The target is the GAF domain-containing protein NLP1-9 from Planctomycetota, and its sequence is: MDSAKMLSTMEGICNQHGWHLGVFYLLEDDRLNCAGQETCIKNPHLRAYQEECKKYKFKKGVGVPGRVWQNQNYEWVNNVQNLDVSEYPRAAPAKTMGIKASLGVPYKQDGNFMGVMEFFNINKVECDSAMVQDIMKKCGG
The binder is a minibinder of 91 residues, and its starting sequence is: SEYKYNFELNEEQKKYAIKMIKSYLAILKNLVEELKEVDDDDEEKEYIKQEARRRLEILEDLSEMYKDKIDPKFIDKVRKILKKIKKILYN

The two are predicted to dock like this:
């Protein structure tokens, strides 16, 4: 995977669409694992959330990253504060740090699925289909 | 910081925040001890220093985020420790 291109894509999306944090889950064997450094931090408190994300690996179908991987389609969560650990394994750190809106999208390079980009906001954000389509295209569509 | 967390914490969330801060502080203290033990000409010295600085910034942000949400005596203790470590890492 071209990591510089991945990071540039994530930063562009965070800047253009106002996400507070971007995180990448790389596909390694049969798990999604949080890889790389923070790329877009508009709220410094969310640096700790990236550190918490590194503690989680997702099988296909598990959590937002695992369901995005399984379905090969985005998943929007208006407010993760309403989810329990069965739906959102990172519920404890997300709730403690005030994470509300979340978007996961499949990331591809040259048609190959590399992993899942996730974006976070400390405010509730209603799903905006035009924004999602733009982000999906930038992530390999 | 421009972005402030505007949310309430229940007791479980407060306990999680305290555990997280304690864990990150332990990691930072270990990095500072490693930094003192590494030879000045060792290639890892700059890496350890940069990682410790990154973790210090995370803890400073967390102490600000939770200053009015968890035990203020705990936060004060953390902030005093961070001040001492900051002098080591930036002087």

Where do the two proteins meet? On the target, the site centres on two helical stretches. One runs from P44 to K55 and includes H45, R47, A48, E51 and E52; the other runs from A92 to M97. Around them lie H20 and K100 in strands, and N43, G98 and I122 in loops. The surface is mixed: greasy around A48, T96 and M97, acidic at E51 and E52, basic at R47, K54 and K55.

The binder covers it with an N-terminal loop and two helices. In the loop, Y3 packs on H20 and N43, Y5 on N43, H45 and I122, F7 on M97 and G98, and L9 on T96. In helix 1, Y16, M20 and Y24 lie along the target's helices. In helix 2, R54 and R55 form salt bridges with E51, E57 and D61 form them with R47, and I58, L62, M65 and Y66 add packing. Everything here, structures and outcomes alike, is a computed prediction, not a laboratory measurement.

What happens when the greasy middle of helix 2 changes? The first design carries L62R and M65F. In the start, L62 packs on the target's A48, and M65 packs on H45 and M97.

Result: the modelled interaction gets far weaker, and the start remains the best design so far. The binder no longer has a trustworthy predicted placement, so there are no new contacts to read. A likely reason is that R62 brings a charge to a spot where a greasy side chain met small A48, though M65F changes at the same time.

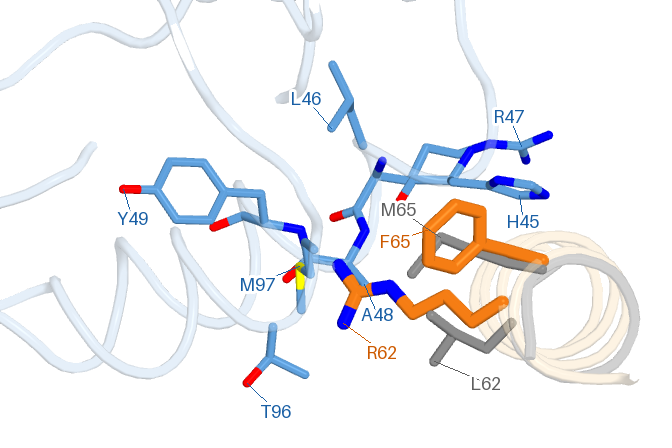
Close-up of L62R and M65F laid onto the earlier design's pose, with the old side chains gray, the new ones orange and target residues including H45, A48, T96 and M97 blue. Each close-up shows one of several predicted models, with close polar atoms joined by dashes; the discussion ignores those that don't recur across predictions.

Does Y24 in helix 1 need its hydroxyl? This design pairs Y24F with K4E. The side chain of Y24 hydrogen-bonds to E52 and to the backbone of A48, and its ring packs on A48 and E51. K4, in the loop, only grazes I122.

Result: predicted binding is about the same, and the start is kept. F24 still packs on A48 and E51, and now on E52 too, while E4 grazes I122 as before. Nearby, L62 gains M97 and D61 loses P44. The ring may matter more than the hydroxyl's hydrogen bonds, although K4E could be masking a small effect.

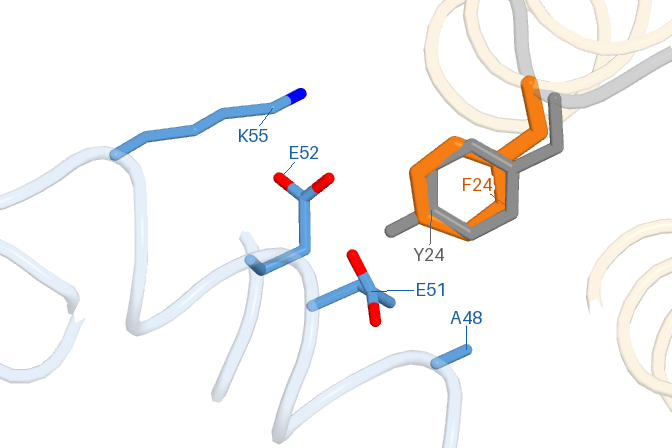
Close-up of Y24F, with the target's A48, E51, E52 and K55.

Could a lysine do at position 62? The substitutions are L62K and M65L, so the same two residues change again: L62, which sits on A48, and M65, which touches H45 and M97.

Result: a large predicted loss, with no reliable pose for the pair. The start stays in place. K62, like R62, puts a positive charge where a greasy contact was, which may be the problem; M65L cannot be ruled out as a contributor.

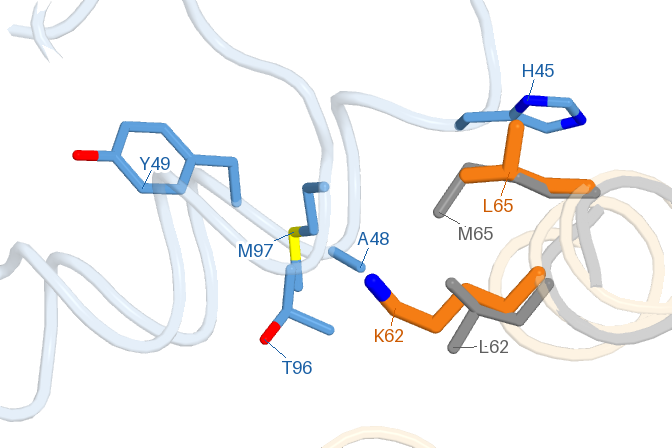
Close-up of M65L and L62K laid onto the earlier design's pose, with the target's H45, A48, Y49, T96 and M97.

How much does the loop depend on its aromatic rings? Here Y3A and F7Q remove two of them. Y3 packs on H20 and N43, and F7 packs on M97 and G98.

Result: no clear change in the modelled interaction, so the start is still carried forward. A3 keeps only a marginal touch on N43 and I122. The side chain of Q7 hydrogen-bonds to the backbone of K95, while L9 loses its packing on T96. The new hydrogen bond may offset some of the lost packing.

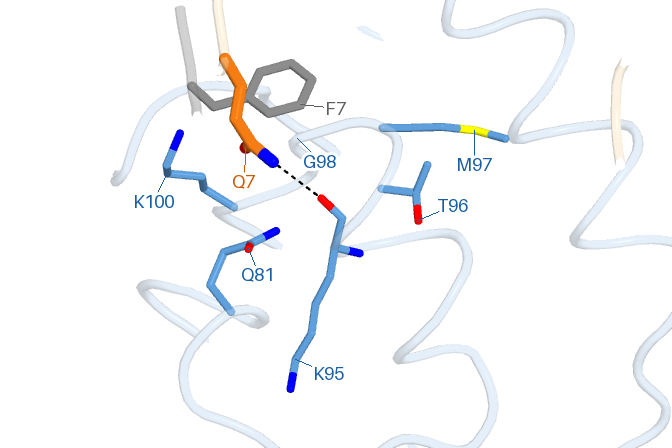
Close-up of F7Q, with target residues including K95, T96, M97 and G98.

What if position 3 gets a larger ring while position 55 reverses its charge? The substitutions are Y3W and R55D. Y3 packs on H20 and N43; R55, in helix 2, forms a salt bridge with E51.

Result: the design is predicted to bind far more weakly, and its placement is too uncertain to give contacts. The start holds. D55 would set a negative charge near the target's acidic E51, a plausible source of repulsion, but the share owed to Y3W is unknown.

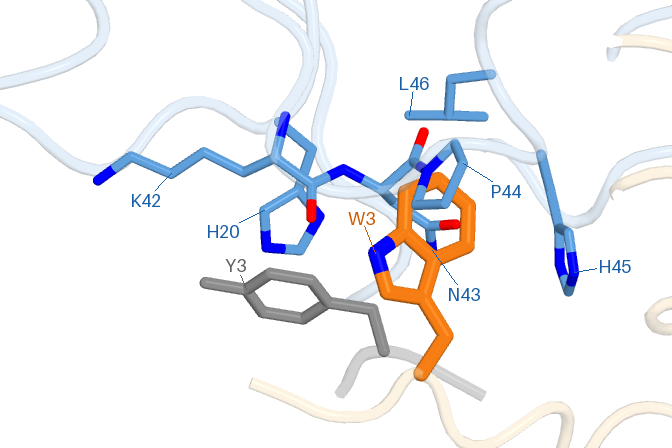
Close-up of Y3W laid onto the earlier design's pose, with target residues including H20, N43, P44 and H45.

Is the charge pattern of helix 2 just as sensitive one residue earlier? This design has R54E and D61S. R54 forms a salt bridge with E51, though it also lies close to the like-charged K54. D61 packs on P44 and H45 and forms a salt bridge with R47.

Result: far weaker again in the prediction, without a dependable pose, and the start is retained. Both substitutions disturb a pairing of opposite charges: E54 faces acidic E51, and S61 has no charge to offer R47. Either or both could explain the loss.

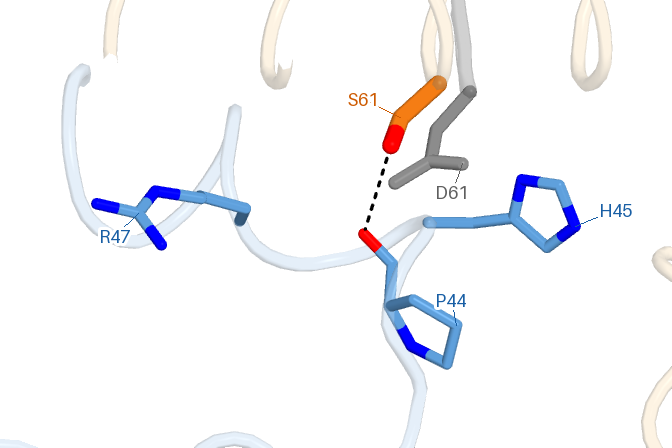
Close-up of D61S, with the target's P44, H45 and R47.

Can a histidine stand in for D61? The design joins D61H to M65L. D61 touches P44 and H45 and pairs with R47, while M65 packs on H45 and M97.

Result: a large predicted loss, and once more the model does not settle on a pose. The best design so far is unchanged. H61 lacks the negative charge that paired with R47, which may contribute, but M65L comes along too and the two are not separated.

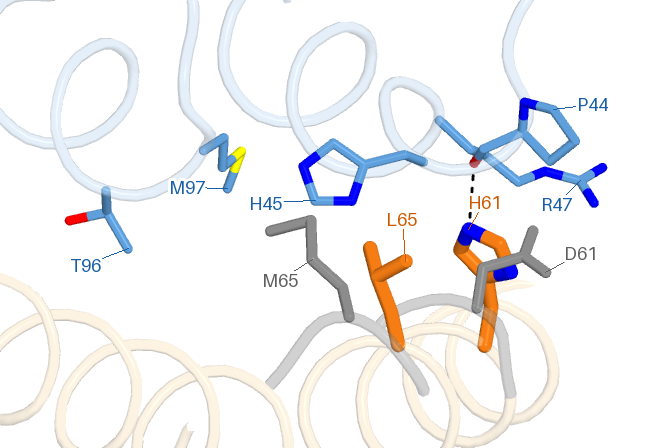
Close-up of D61H and M65L, with the target's P44, H45, R47, T96 and M97.

What is the hydroxyl of Y16 worth? Y3S and Y16F are made together. In helix 1, Y16 hydrogen-bonds to E52 and packs on A92, P93 and T96; in the loop, Y3 packs on H20 and N43.

Result: these substitutions are predicted to weaken binding, and the start goes forward. F16 keeps its packing on A92, P93 and T96 but loses the hydrogen bond to E52. S3 makes no lasting contact, and Y24 loses its contacts with A48 and E51. Losing a polar partner for E52 and a ring at position 3 both fit the result.

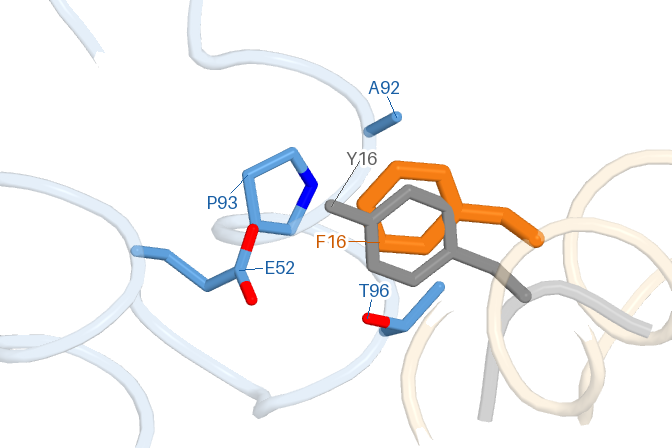
Close-up of Y16F, with the target's E52, A92, P93 and T96.

Would greasy side chains serve in place of the two arginines? R54M and R55L replace both residues that form salt bridges with E51.

Result: the modelled interaction becomes far weaker, with no pose to rely on, so the start survives. M54 and L55 carry no positive charge to answer E51, which is the simplest inference. Which of the two matters more is not shown.

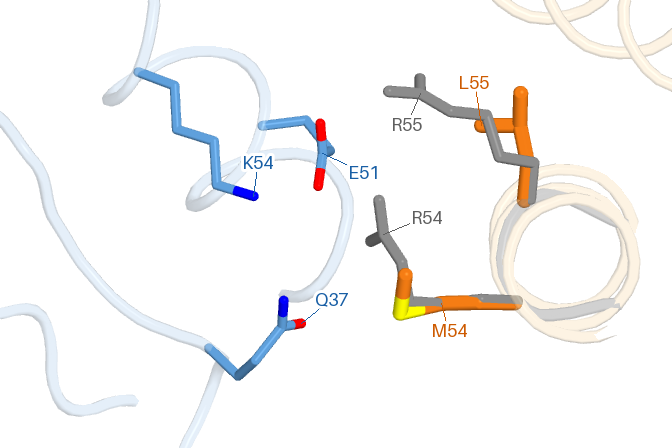
Close-up of R54M and R55L laid onto the earlier design's pose, with the target's Q37, E51 and K54.

If charge is the trouble at position 62, how does a large greasy ring fare? L62F arrives with E57R. L62 packs on A48, and E57 forms a salt bridge with R47.

Result: a predicted loss, though not one of the largest, and the start is kept. F62 packs on A48 and also reaches M97. R57, however, now sits near R47 with the same charge, a likely cost. Y16 loses its hydrogen bond to E52, and Y24 loses its contacts with A48.

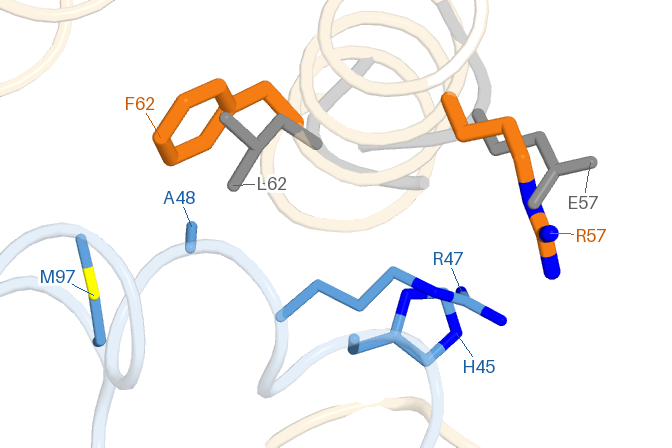
Close-up of L62F and E57R, with the target's H45, R47, A48 and M97.

Y24F returns, now beside S23R: what does the new neighbour do? S23, in helix 1, has no steady contact with the target. Y24 packs on A48 and E51, with hydrogen bonds to E52 and to the backbone of A48.

Result: the pair is predicted to strengthen binding and becomes the best design so far. R23 forms a salt bridge with E52 and packs on K55, despite the like charge there. F24 packs on A48, E51 and E52. The opposite charges of R23 and E52 are a plausible source of the gain, especially as Y24F beside K4E made little difference.

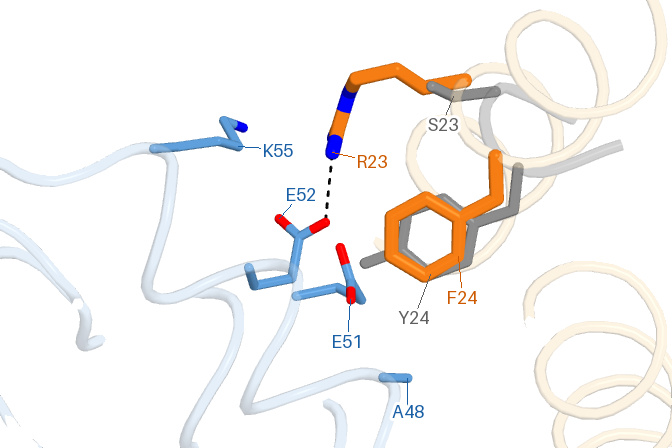
Close-up of Y24F and S23R, with the target's A48, E51, E52 and K55.

Does position 24 need a phenyl ring, or will a more polar one serve? The substitutions are Y3L and F24H. In the current best, Y3 packs on I122, and F24 packs on A48, E51 and E52.

Result: the modelled interaction gets weaker, and the S23R, Y24F design stays the best so far. L3 actually touches more, packing on H20, N43 and I122, but H24 packs only on E51. The lost packing at position 24 is the likelier explanation, though the two effects are not isolated.

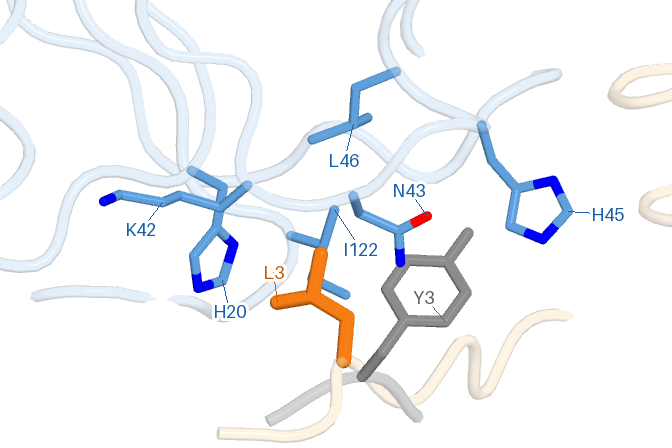
Close-up of Y3L, with target residues including H20, N43, H45 and I122.

Can a shorter side chain do the work of Q13? Q13N is made with D39S. At the start of helix 1, Q13 packs on K95 and T96; D39, in a loop, has no steady contact with the target.

Result: a predicted gain, and this design becomes the best so far. The contacts do not explain it. N13 only skims K95 and T96, and S39 still has no steady contact.

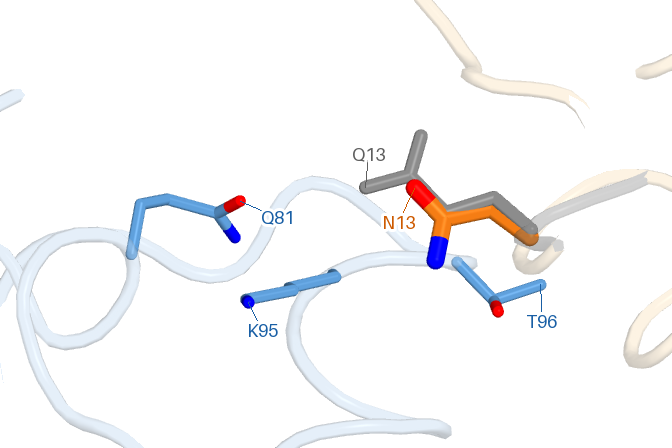
Close-up of Q13N, with the target's Q81, K95 and T96.

M65F comes back, this time without a charge at position 62; does it fare differently? Its partner is N6D. M65 now packs on H45 alone, and N6 has no steady contact.

Result: predicted binding holds about level, so the Q13N, D39S design is retained. F65 packs on H45 and M97, and D6 comes only loosely near K100. F7 and N13 both gain contact with T96, yet the added contacts bring no clear gain. A ring at position 65 seems tolerable here, which turns suspicion for the first design's loss towards L62R.

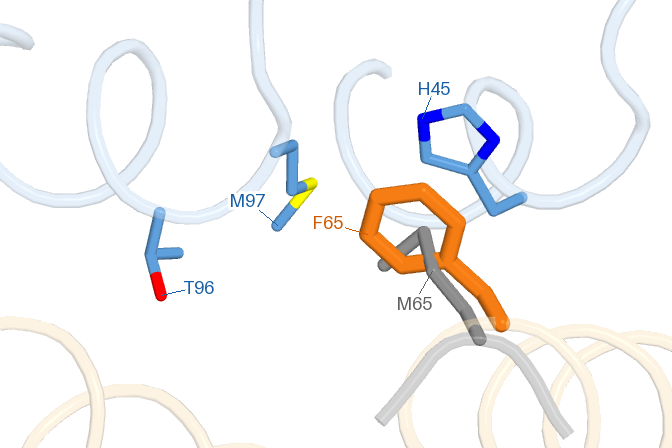
Close-up of M65F, with the target's H45, T96 and M97.

What if position 24 stays greasy but loses its ring? F24I is combined with L9T. F24 packs on A48, E51 and E52, and L9 packs on T96.

Result: a large predicted loss, leaving the best design so far as it was. I24 barely meets E51 and E52, and T9 has no steady contact. The loop suffers as well: Y5 loses I122, and F7 loses M97 and G98. The smaller, more polar T9 may hold the loop less well, while I24 lacks the flat ring; both remain suspects.

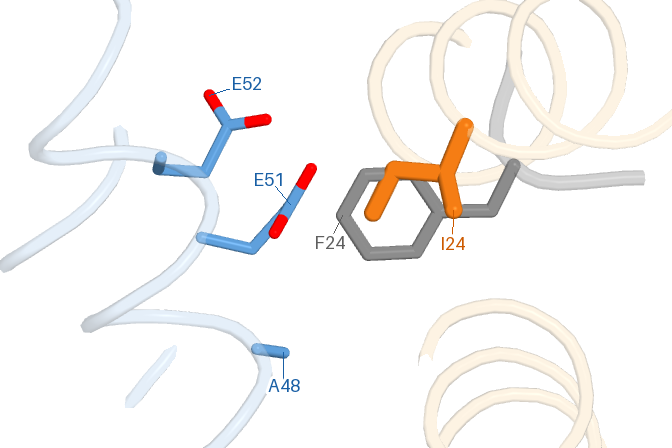
Close-up of F24I, with the target's A48, E51 and E52.

Would leucine do better at 24, and can F7 become charged? The substitutions are F7R and F24L. F7 packs on M97 and G98, and F24 on A48, E51 and E52.

Result: the interaction is predicted to be far weaker, with no pose firm enough to interpret. The best design so far does not move. R7 replaces a greasy ring with a charge beside M97, a plausible fault, but F24L also removes a ring and the blame cannot be divided.

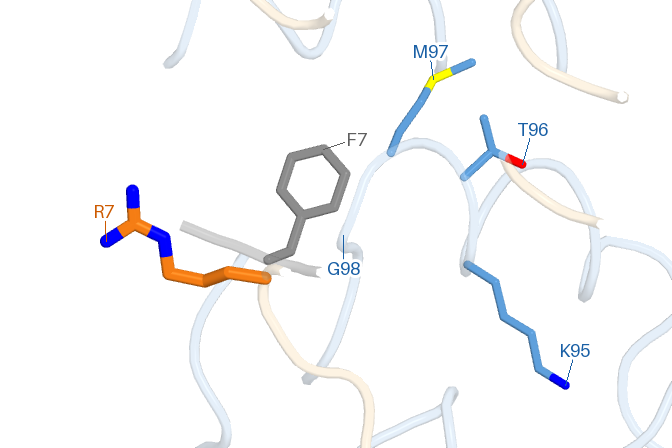
Close-up of F7R laid onto the earlier design's pose, with the target's K95, T96, M97 and G98.

Can helix 2 pack better without a change of charge? I58L and Y66W are made together. I58 packs on R47 and A48, and the side chain of Y66 hydrogen-bonds to the backbone of T96.

Result: binding is predicted to strengthen, and this design becomes the best so far. L58 packs on P44 and R47, giving up A48. W66 packs on T96 and M97, and the side chain of Y5 now supplies a hydrogen bond to the backbone of T96. Y3 regains H20 and N13 packs on T96, while Y5 loses I122 and R54 loses its salt bridge with E51. The larger greasy ring of W66 is a reasonable source of the gain, but I58L may share in it.

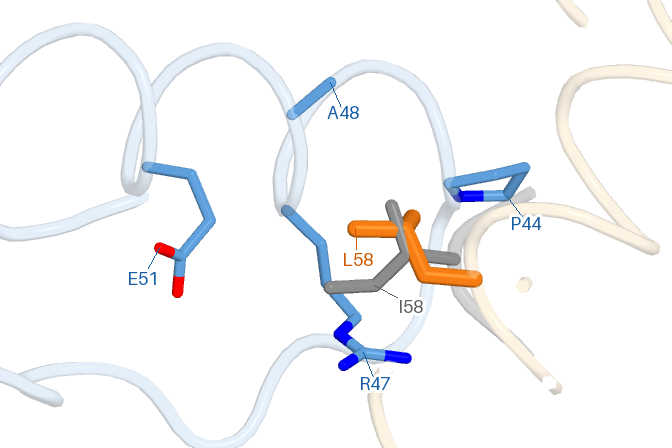
Close-up of I58L, with the target's P44, R47, A48 and E51.

That last design is the best overall, with a large predicted gain over the start. It carries Q13N, S23R, Y24F, D39S, I58L and Y66W, and its sequence is: SEYKYNFELNEENKKYAIKMIKRFLAILKNLVEELKEVSDDDEEKEYIKQEARRRLELLEDLSEMWKDKIDPKFIDKVRKILKKIKKILYN

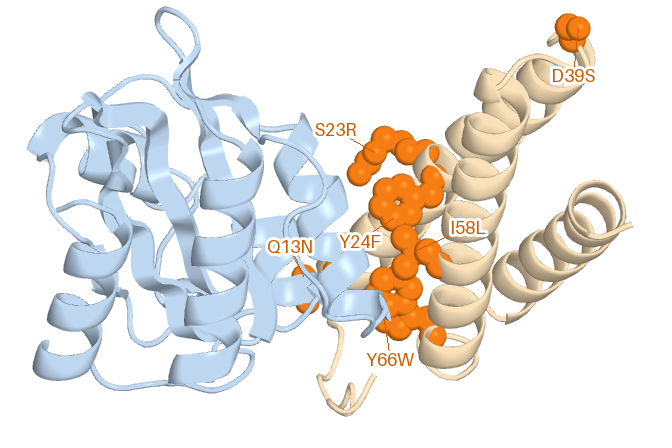
The whole final complex, with the target pale blue, the binder pale orange and the side chains that differ from the start shown as orange spheres.

So what does this target want from a binder? Against the greasy surface of A48, T96 and M97, the predictions favor greasy side chains. Position 62 is the clearest case: both designs with a positive charge there fall far behind, and even F62 comes with a loss when E57R is present. Position 24 favors a phenyl ring; H, I and L all appear in weaker designs, each with a second substitution. Position 66 appears to suit W, and L9 looks worth keeping. At position 65, M is safe and F is tolerated once, while L appears only in designs that fail badly.

Near acidic E51 and E52, the predictions favor positive or hydrogen-bonding partners: R23, R55 and Y16. R54 is less clear, since changing it accompanies large losses, yet the best design does without its salt bridge. Near R47, a positive charge at position 57 is best avoided, and D61 is best kept, though neither effect is isolated.

In the loop, Y3 remains the favored choice, but A3 costs little beside F7Q. At position 7, a ring or a neutral polar side chain is tolerated, while R7 appears in a far weaker design. The general lesson is to match greasy with greasy and charge with its opposite, and to remember that more contacts do not always mean stronger predicted binding.